# Binding a tryptophan-bearing face of a perlucin-like protein

A tryptophan on a β-strand, accompanied by other aromatic side chains and polar loops, marks this site on the perlucin-like protein of Branchiostoma floridae.

Target: MSCNHGYSFRYPETCHFSCNHGYHLYAGSTSRTCRADRTWSGSAARCCPGGYKYYQPSQLCYKAFNQQSDYTSAAATCSSGGGTLAIPRDAGINTFLINLKNAVDSKAWFWFGLTDRDQEGSWVWADGVALGHFNQWGPGRPDNATKNEDCALYWPQKDNKWSDFPCSETSLKFICQVGT

Starting minibinder, 75 residues: LNLDLDTKDPEFEKKLKEKLKENRDELKKEVGPGESLDLGNGMVFNRLQDGKYKVIYEVGDKHKTVTIEASELDQ

A model of the two together, with the target as the first chain:
């Protein structure tokens, strides 16, 4: 954000907003005026990296990658972009991610950010929060009968319900999320 | 492509590889690197960027994977 005067205490003061290098504006105003009542005109800028899509209810950017990877490598790719594997914490986010991945490859399995790698049977989101009440597990899933590391995925052959599979599987694609 | 194979067959993986080999030209035409094809009965054929192929399938409540090397399909 840069302002005409370089000072934030004067009004009416017009400030210009641009996205950081490599980010693109998806919503909000590029020019905002501080009003006499200390409110801003317009709305806050919402920026996403190239190829990411903004989802307003979560205020996050998401991208489904057309790239096959194991879970650890997928997580590293998301992290290098400043984010994590996507977290479908509610039904709205879950539907948005499914639509996003279907535009990329509707038949492939996609990793998202949920695992029980640290403790078998205890599923944890990529941000460290335990799995809450919302889930979309498919028939018979998760399968906690083994002690192998398992990671969650979208299972298109069962209406994009969630499944679990060894995190070392390399044939899955993945979805990242990142802050604006 | 829909393969009529029984995943509970003790010889399933052998028969799967035979069917994939029989259909190799069609599979390579339909499925590019990084793409997938639904084979029916919950089976998914995956062509990997590194030249390998994988079929993911289900037996009971377990997901299973068969890895097929490029030489097994390319002859």
């Amino acid at each position: 954000m840069s302002c005409n005067h370089g000072y934030s205490f004067r009004y009416p003061e017009t400030c210009h907003f641009s996205c950081n290098h490599g980010y693109h504006l998806y919503a909000g105003s590029t020019s905002r005026t501080c009003r006499a009542d200390r409110t801003w005109s317009g709305s806050a800028a919402r920026c996403c990296p190239g190829g990411y899509k903004y989802y307003q209810p979560s205020q996050l950017c998401y991208k489904a990658f057309n790239q096959q990877s194991d879970y650890t490598s997928a997580a590293a790719t998301c992290s290098s972009g400043g984010g994590t594997l996507a977290i479908p914490r509610d039904a709205g986010i879950n539907t948005f991610l499914i639509n996003l991945k279907n535009a990329v490859d509707s038949k492939a399995w996609f990793w998202f950010g949920l695992t029980d790698r640290d403790q078998e049977g205890s599923w944890v989101w990529a941000d460290g929060v335990a799995l809450g009440h919302f889930n979309q597990w498919g028939p018979g899933r998760p399968d906690n009968a083994t002690k192998n590391e398992d990671c969650a995925l979208y299972w298109p052959q069962k209406d994009n319900k969630w499944s679990d599979f060894p995190c070392s599987e390399t044939s899955l694609k993945f979805i990242c999320q990142v802050g604006t | 492509l829909n393969l009529d194979l029984d995943t509970k067959d003790p010889e399933f993986e052998k028969k799967l590889k035979e069917k994939l080999k029989e259909n190799r030209d069609e599979l390579k035409k339909e499925v590019g690197p990084g793409e997938s094809l639904d084979l029916g009965n919950g089976m998914v054929f995956n062509r990997l960027q590194d030249g390998k192929y994988k079929v993911i399938y289900e037996v009971g409540d377990k997901h299973k994977t068969v890895t097929i090397e490029a030489s097994e399909l390319d002859q």

Every structure and binding effect here comes from computation, not measurement. The tryptophan is target W109, and the binder meets this face with its strands. Each mutant is compared with the template, meaning the best design so far. Edited positions always belong to the binder.

## Along the binder's strands

The first mutant combines S36Q, E58S and D61E. Binder S36 rests against target K107, E58 lies on target W155, and D61 has a backbone hydrogen bond to target R141. The set is a predicted loss and is dropped. The model cannot place the binder reliably, and the blame cannot be divided among the edits.

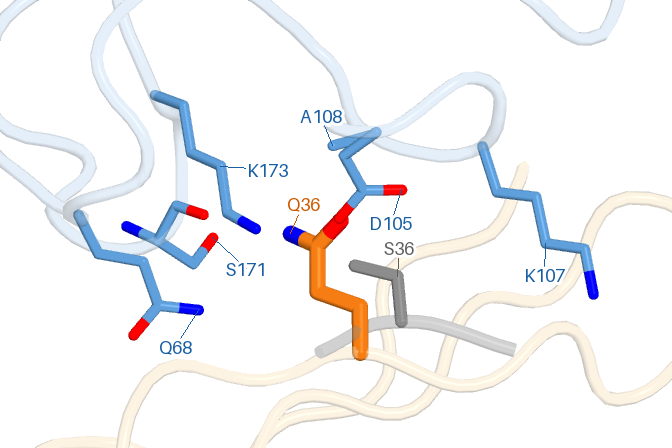
S36Q is shown with the old side chain gray, the new one orange, and nearby target residues, including D105, K107 and A108, blue. Throughout, dashed lines are the polar contacts of just the one model drawn; some don't hold up in repeat predictions, and the text doesn't count them.

K62R replaces a lysine that only grazes target R141, D143, A145 and T146. Predicted binding is about the same, so the template stays. Arginine merely brushes target R141 and D143, while binder T65 picks up a contact with target F165 to no clear benefit.

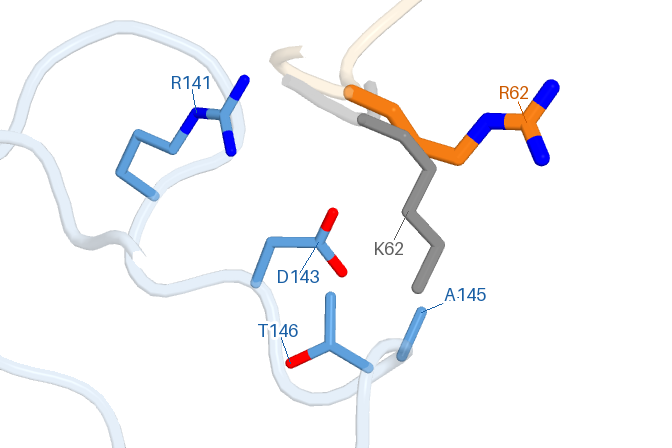
K62R is shown beside target R141, D143, A145 and T146.

S36L puts leucine in place of the serine against target K107. This is expected to hurt, and serine stays. No dependable bound structure emerges. Both mutants that enlarge this residue lose ground, so space may be tight, though only this one isolates the position.

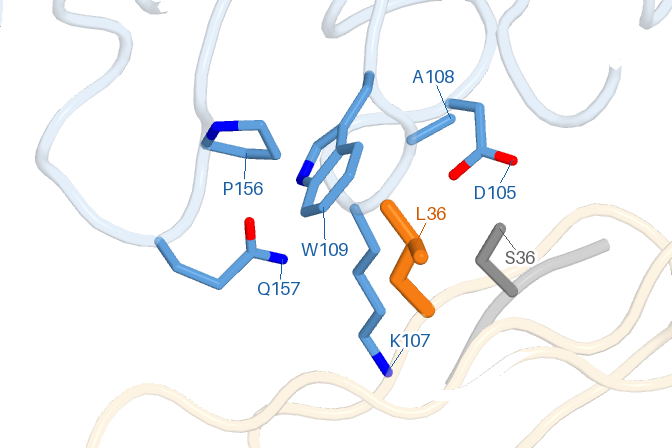
S36L appears among target residues including K107, A108, W109 and Q157.

L48A trims the strand 2 leucine that leans on target S171. By the model, this mutant is less likely to bind, and it is set aside. Its placement is uncertain, but alanine is probably too short to reach the target loop.

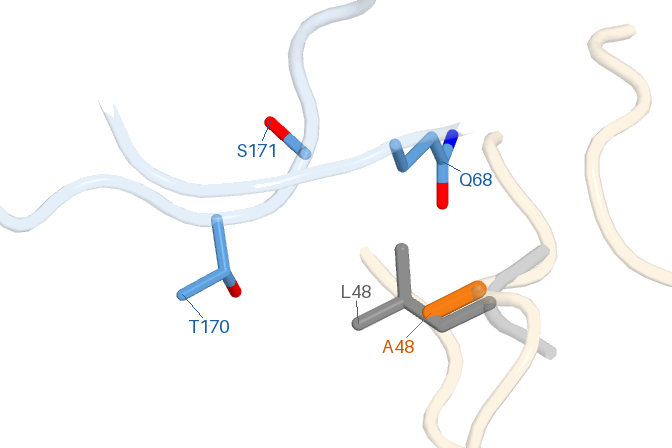
L48A is drawn with target Q68, T170 and S171.

D38E lengthens a strand 1 aspartate that scarcely reaches target K107 and Q157. The result is a predicted gain, and E38 enters the template. Glutamate lies against K107 and hydrogen-bonds to Q157, so the extra methylene seems to supply the missing reach while keeping the charge.

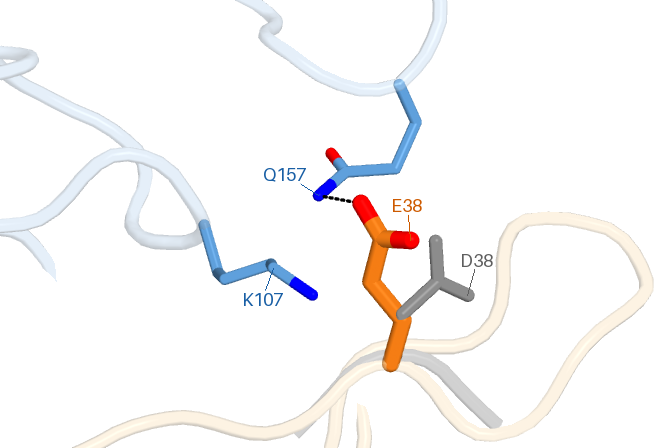
D38E is shown with target K107 and Q157.

L48M swaps the leucine on target S171 for methionine. It is predicted to be advantageous and is carried forward. Methionine keeps that contact and adds target Q68 and T170. Taken with the alanine result, this suggests that a long, flexible side chain can spread across these loops. Even polar residues offer carbon atoms to pack against.

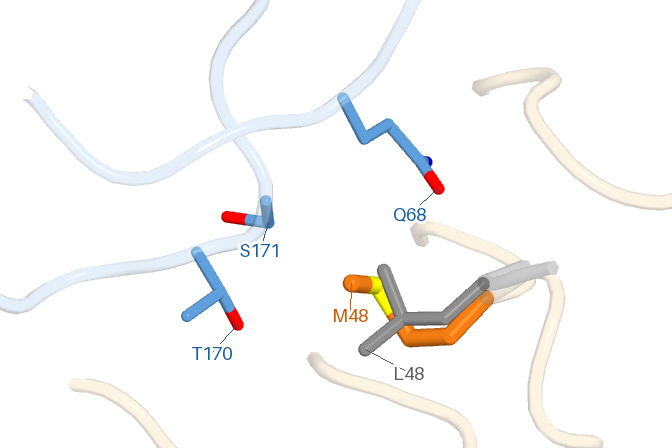
L48M appears beside target Q68, T170 and S171.

## The aromatic patch and its acidic neighbors

K54N and H63N come together. Binder K54 forms a salt bridge with target E169 and a hydrogen bond with T170. Binder H63 nestles among target W109, R141, W155, S163 and F165, hydrogen-bonding to R141 and S163. The pair brings a large predicted loss and is discarded. No convincing complex is found. Asparagine offers neither lysine's charge and reach nor histidine's ring, so either edit, or both, could be responsible.

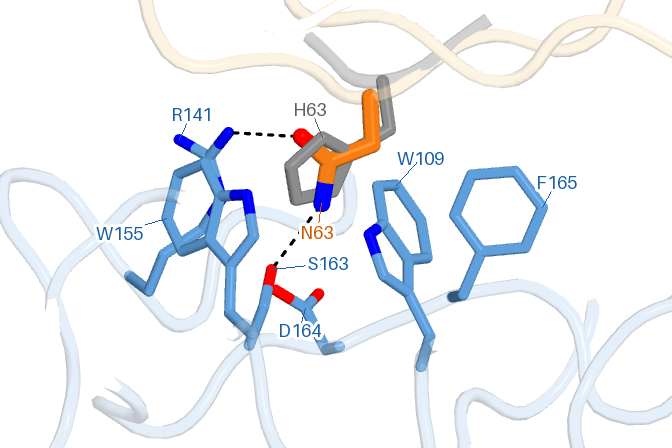
H63N is shown among target residues including W109, R141, W155, S163 and F165.

The next mutant pairs K62R with T65V on strand 4. In the current template, K62 makes a salt bridge with target D143, and T65 hydrogen-bonds to target E169. The combination is expected to help, and both edits are kept. Arginine retains the salt bridge, while valine gives up the hydrogen bond and settles on target F165. Since K62R alone is neutral on the starting design, nonpolar packing on that ring is the likelier cause, although T65V is not tested alone.

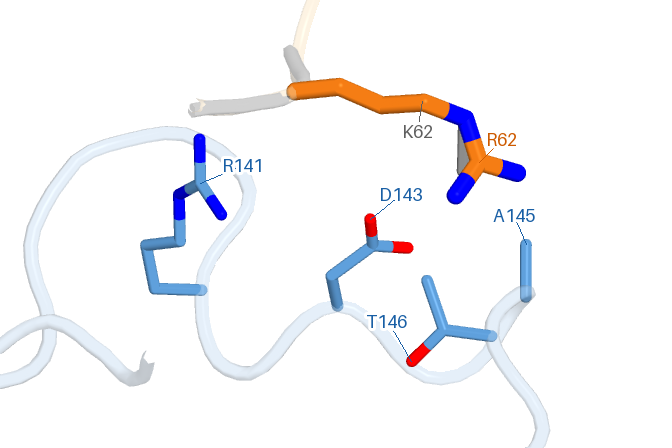
K62R is drawn near target R141, D143, A145 and T146.

I56F replaces the strand 3 isoleucine that sits on target W109. The edit is predicted to be severely damaging, so isoleucine stays. Phenylalanine still touches W109 and also reaches target E169 and L172, but binder N46 loses its contact with target S171. The bulkier ring may push the neighboring strand out of position. Touching more residues does not guarantee a better fit.

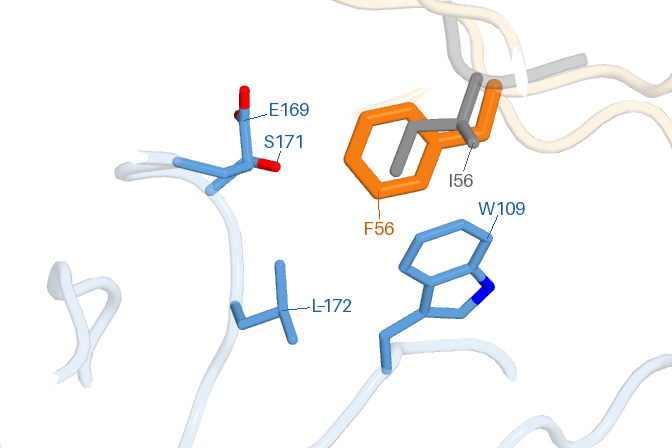
I56F is shown with target W109, E169, S171 and L172.

## Loops, helix and the edges of the interface

D61N removes the charge from the loop residue whose backbone bonds to target R141. It is predicted to be tolerated, without benefit, and the template is unchanged. The hydrogen bond persists, as one would expect of a main-chain contact.

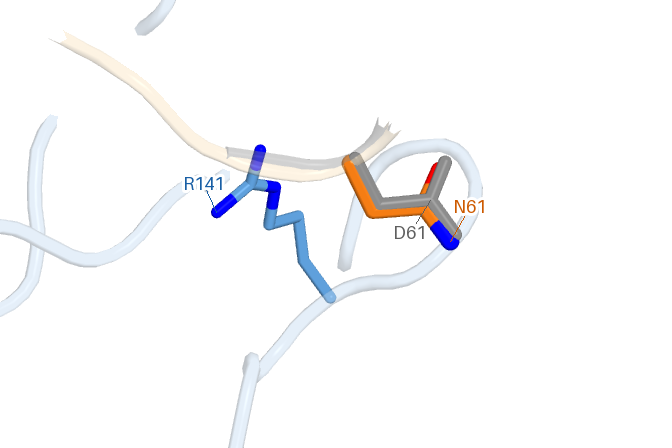
D61N appears next to target R141.

Another mutant combines E11D with D61N. Binder E11 has no lasting contact with the target, and D61 has its backbone bond to target R141. The prediction hardly moves, and neither edit is kept. D11 also makes no steady contact and N61 preserves the bond. Binder K54 gains a contact with target S171, apparently too little to matter.

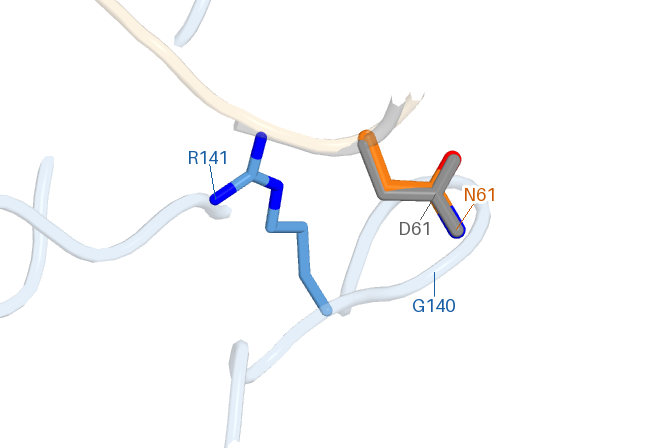
D61N is shown with target G140 and R141.

K28Y changes a lysine in helix 1 that does not consistently touch the target. By the model, binding is about as likely as before, so lysine remains. Tyrosine finds no steady partner either, which probably explains the result, though binder K54 again meets target S171.

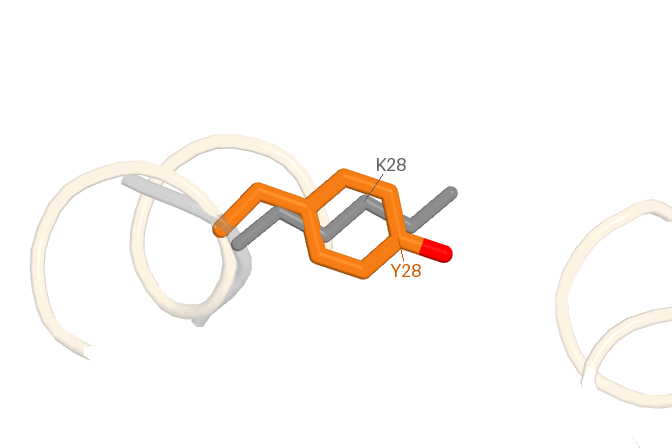
K28Y is shown with no target residue close enough to draw.

D61E, now alone, lengthens the aspartate at the backbone bond to target R141. The edit is predicted to be neutral and is not adopted. The bond survives once more. This hints that the first mutant's loss comes from S36Q, E58S or both, although the template has changed since.

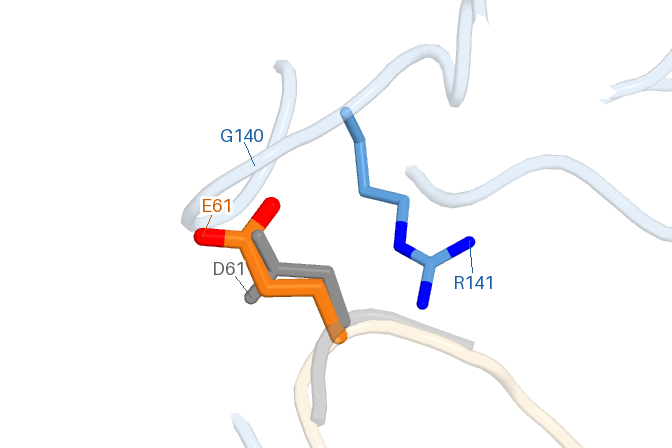
D61E is drawn beside target G140 and R141.

E35Q, F45L and D61N arrive together. Binder E35 skims target Q68, D105 and K173, F45 has no stable target contact, and D61 bonds to target R141 through the backbone. This mutant is more likely to bind, by the model, and becomes the template. Q35 remains peripheral, and L45 still lacks a steady partner on the target. N61 keeps its bond, lies against target G140 and hydrogen-bonds to that glycine's backbone. Elsewhere, binder V44 meets target W109, while binder N46 hydrogen-bonds to target S171 and binder K54 rests against it. The sheet may be seated a little differently, but no single edit can take the credit, especially as D61N alone is neutral.

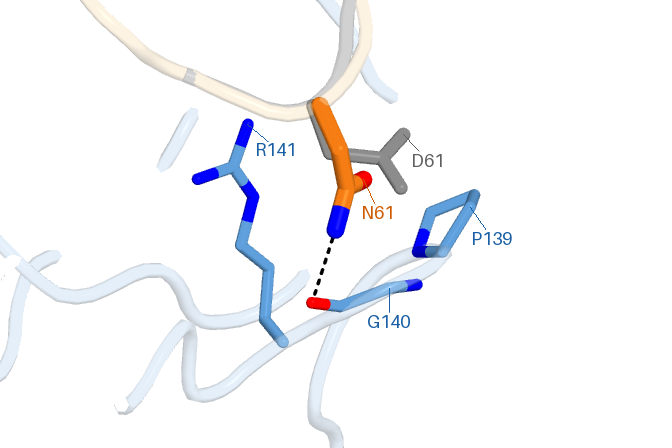
D61N appears with target P139, G140 and R141.

R47Q replaces a strand 2 arginine that has a backbone hydrogen bond to target Q68. It is expected neither to help nor to hurt, and arginine stays. Glutamine makes the same bond, suggesting that the side chain matters little here.

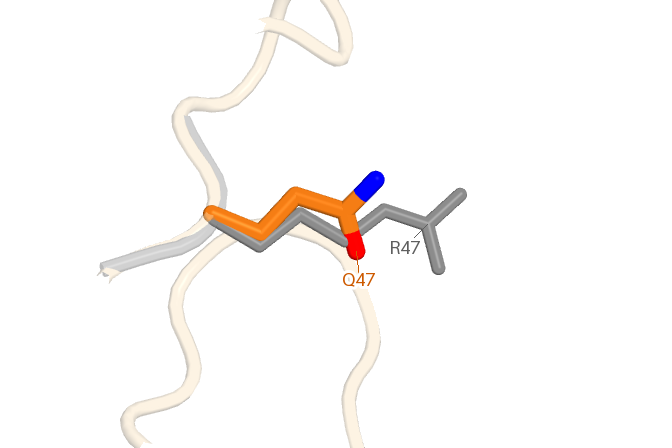
R47Q is shown without target residues, as none is near enough to draw.

## The whole interface

The best design carries E35Q, D38E, F45L, L48M, D61N, K62R and T65V. It represents a large predicted gain over the start, and its interface is modelled with confidence.

Final sequence: LNLDLDTKDPEFEKKLKEKLKENRDELKKEVGPGQSLELGNGMVLNRMQDGKYKVIYEVGNRHKVVTIEASELDQ

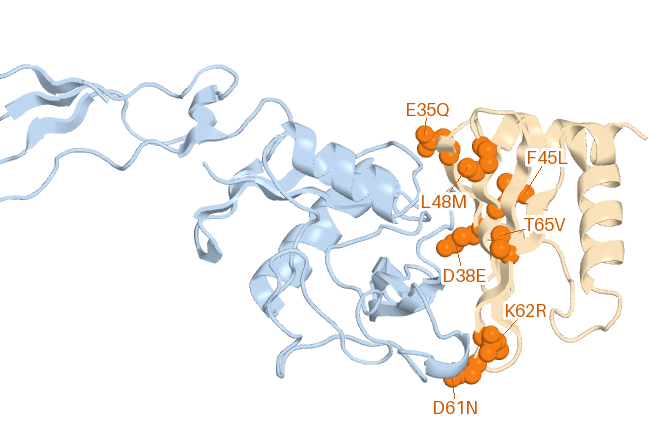
The final complex has the target in pale blue, the binder in pale orange, and side chains that differ from the start as orange spheres.

At the aromatic patch, the predictions favor compact nonpolar side chains: binder V44 and I56 on target W109, and V65 on target F165. Binder H63 supplies both ring packing and hydrogen bonds there, and K54 offers a positive charge to target E169, though these two are only tested together. Binder E58 lies on target W155 and pairs with target R141.

Around the edges, the predictions favor reach: glutamate at binder position 38 for target K107 and Q157, and methionine at 48 for target Q68, T170 and S171. Binder positions 47 and 61 bond through the backbone and accept the polar replacements tried singly. The changes to avoid, by the model, are bulk at 36, a short side chain at 48, phenylalanine at 56, and giving up K54 and H63 together.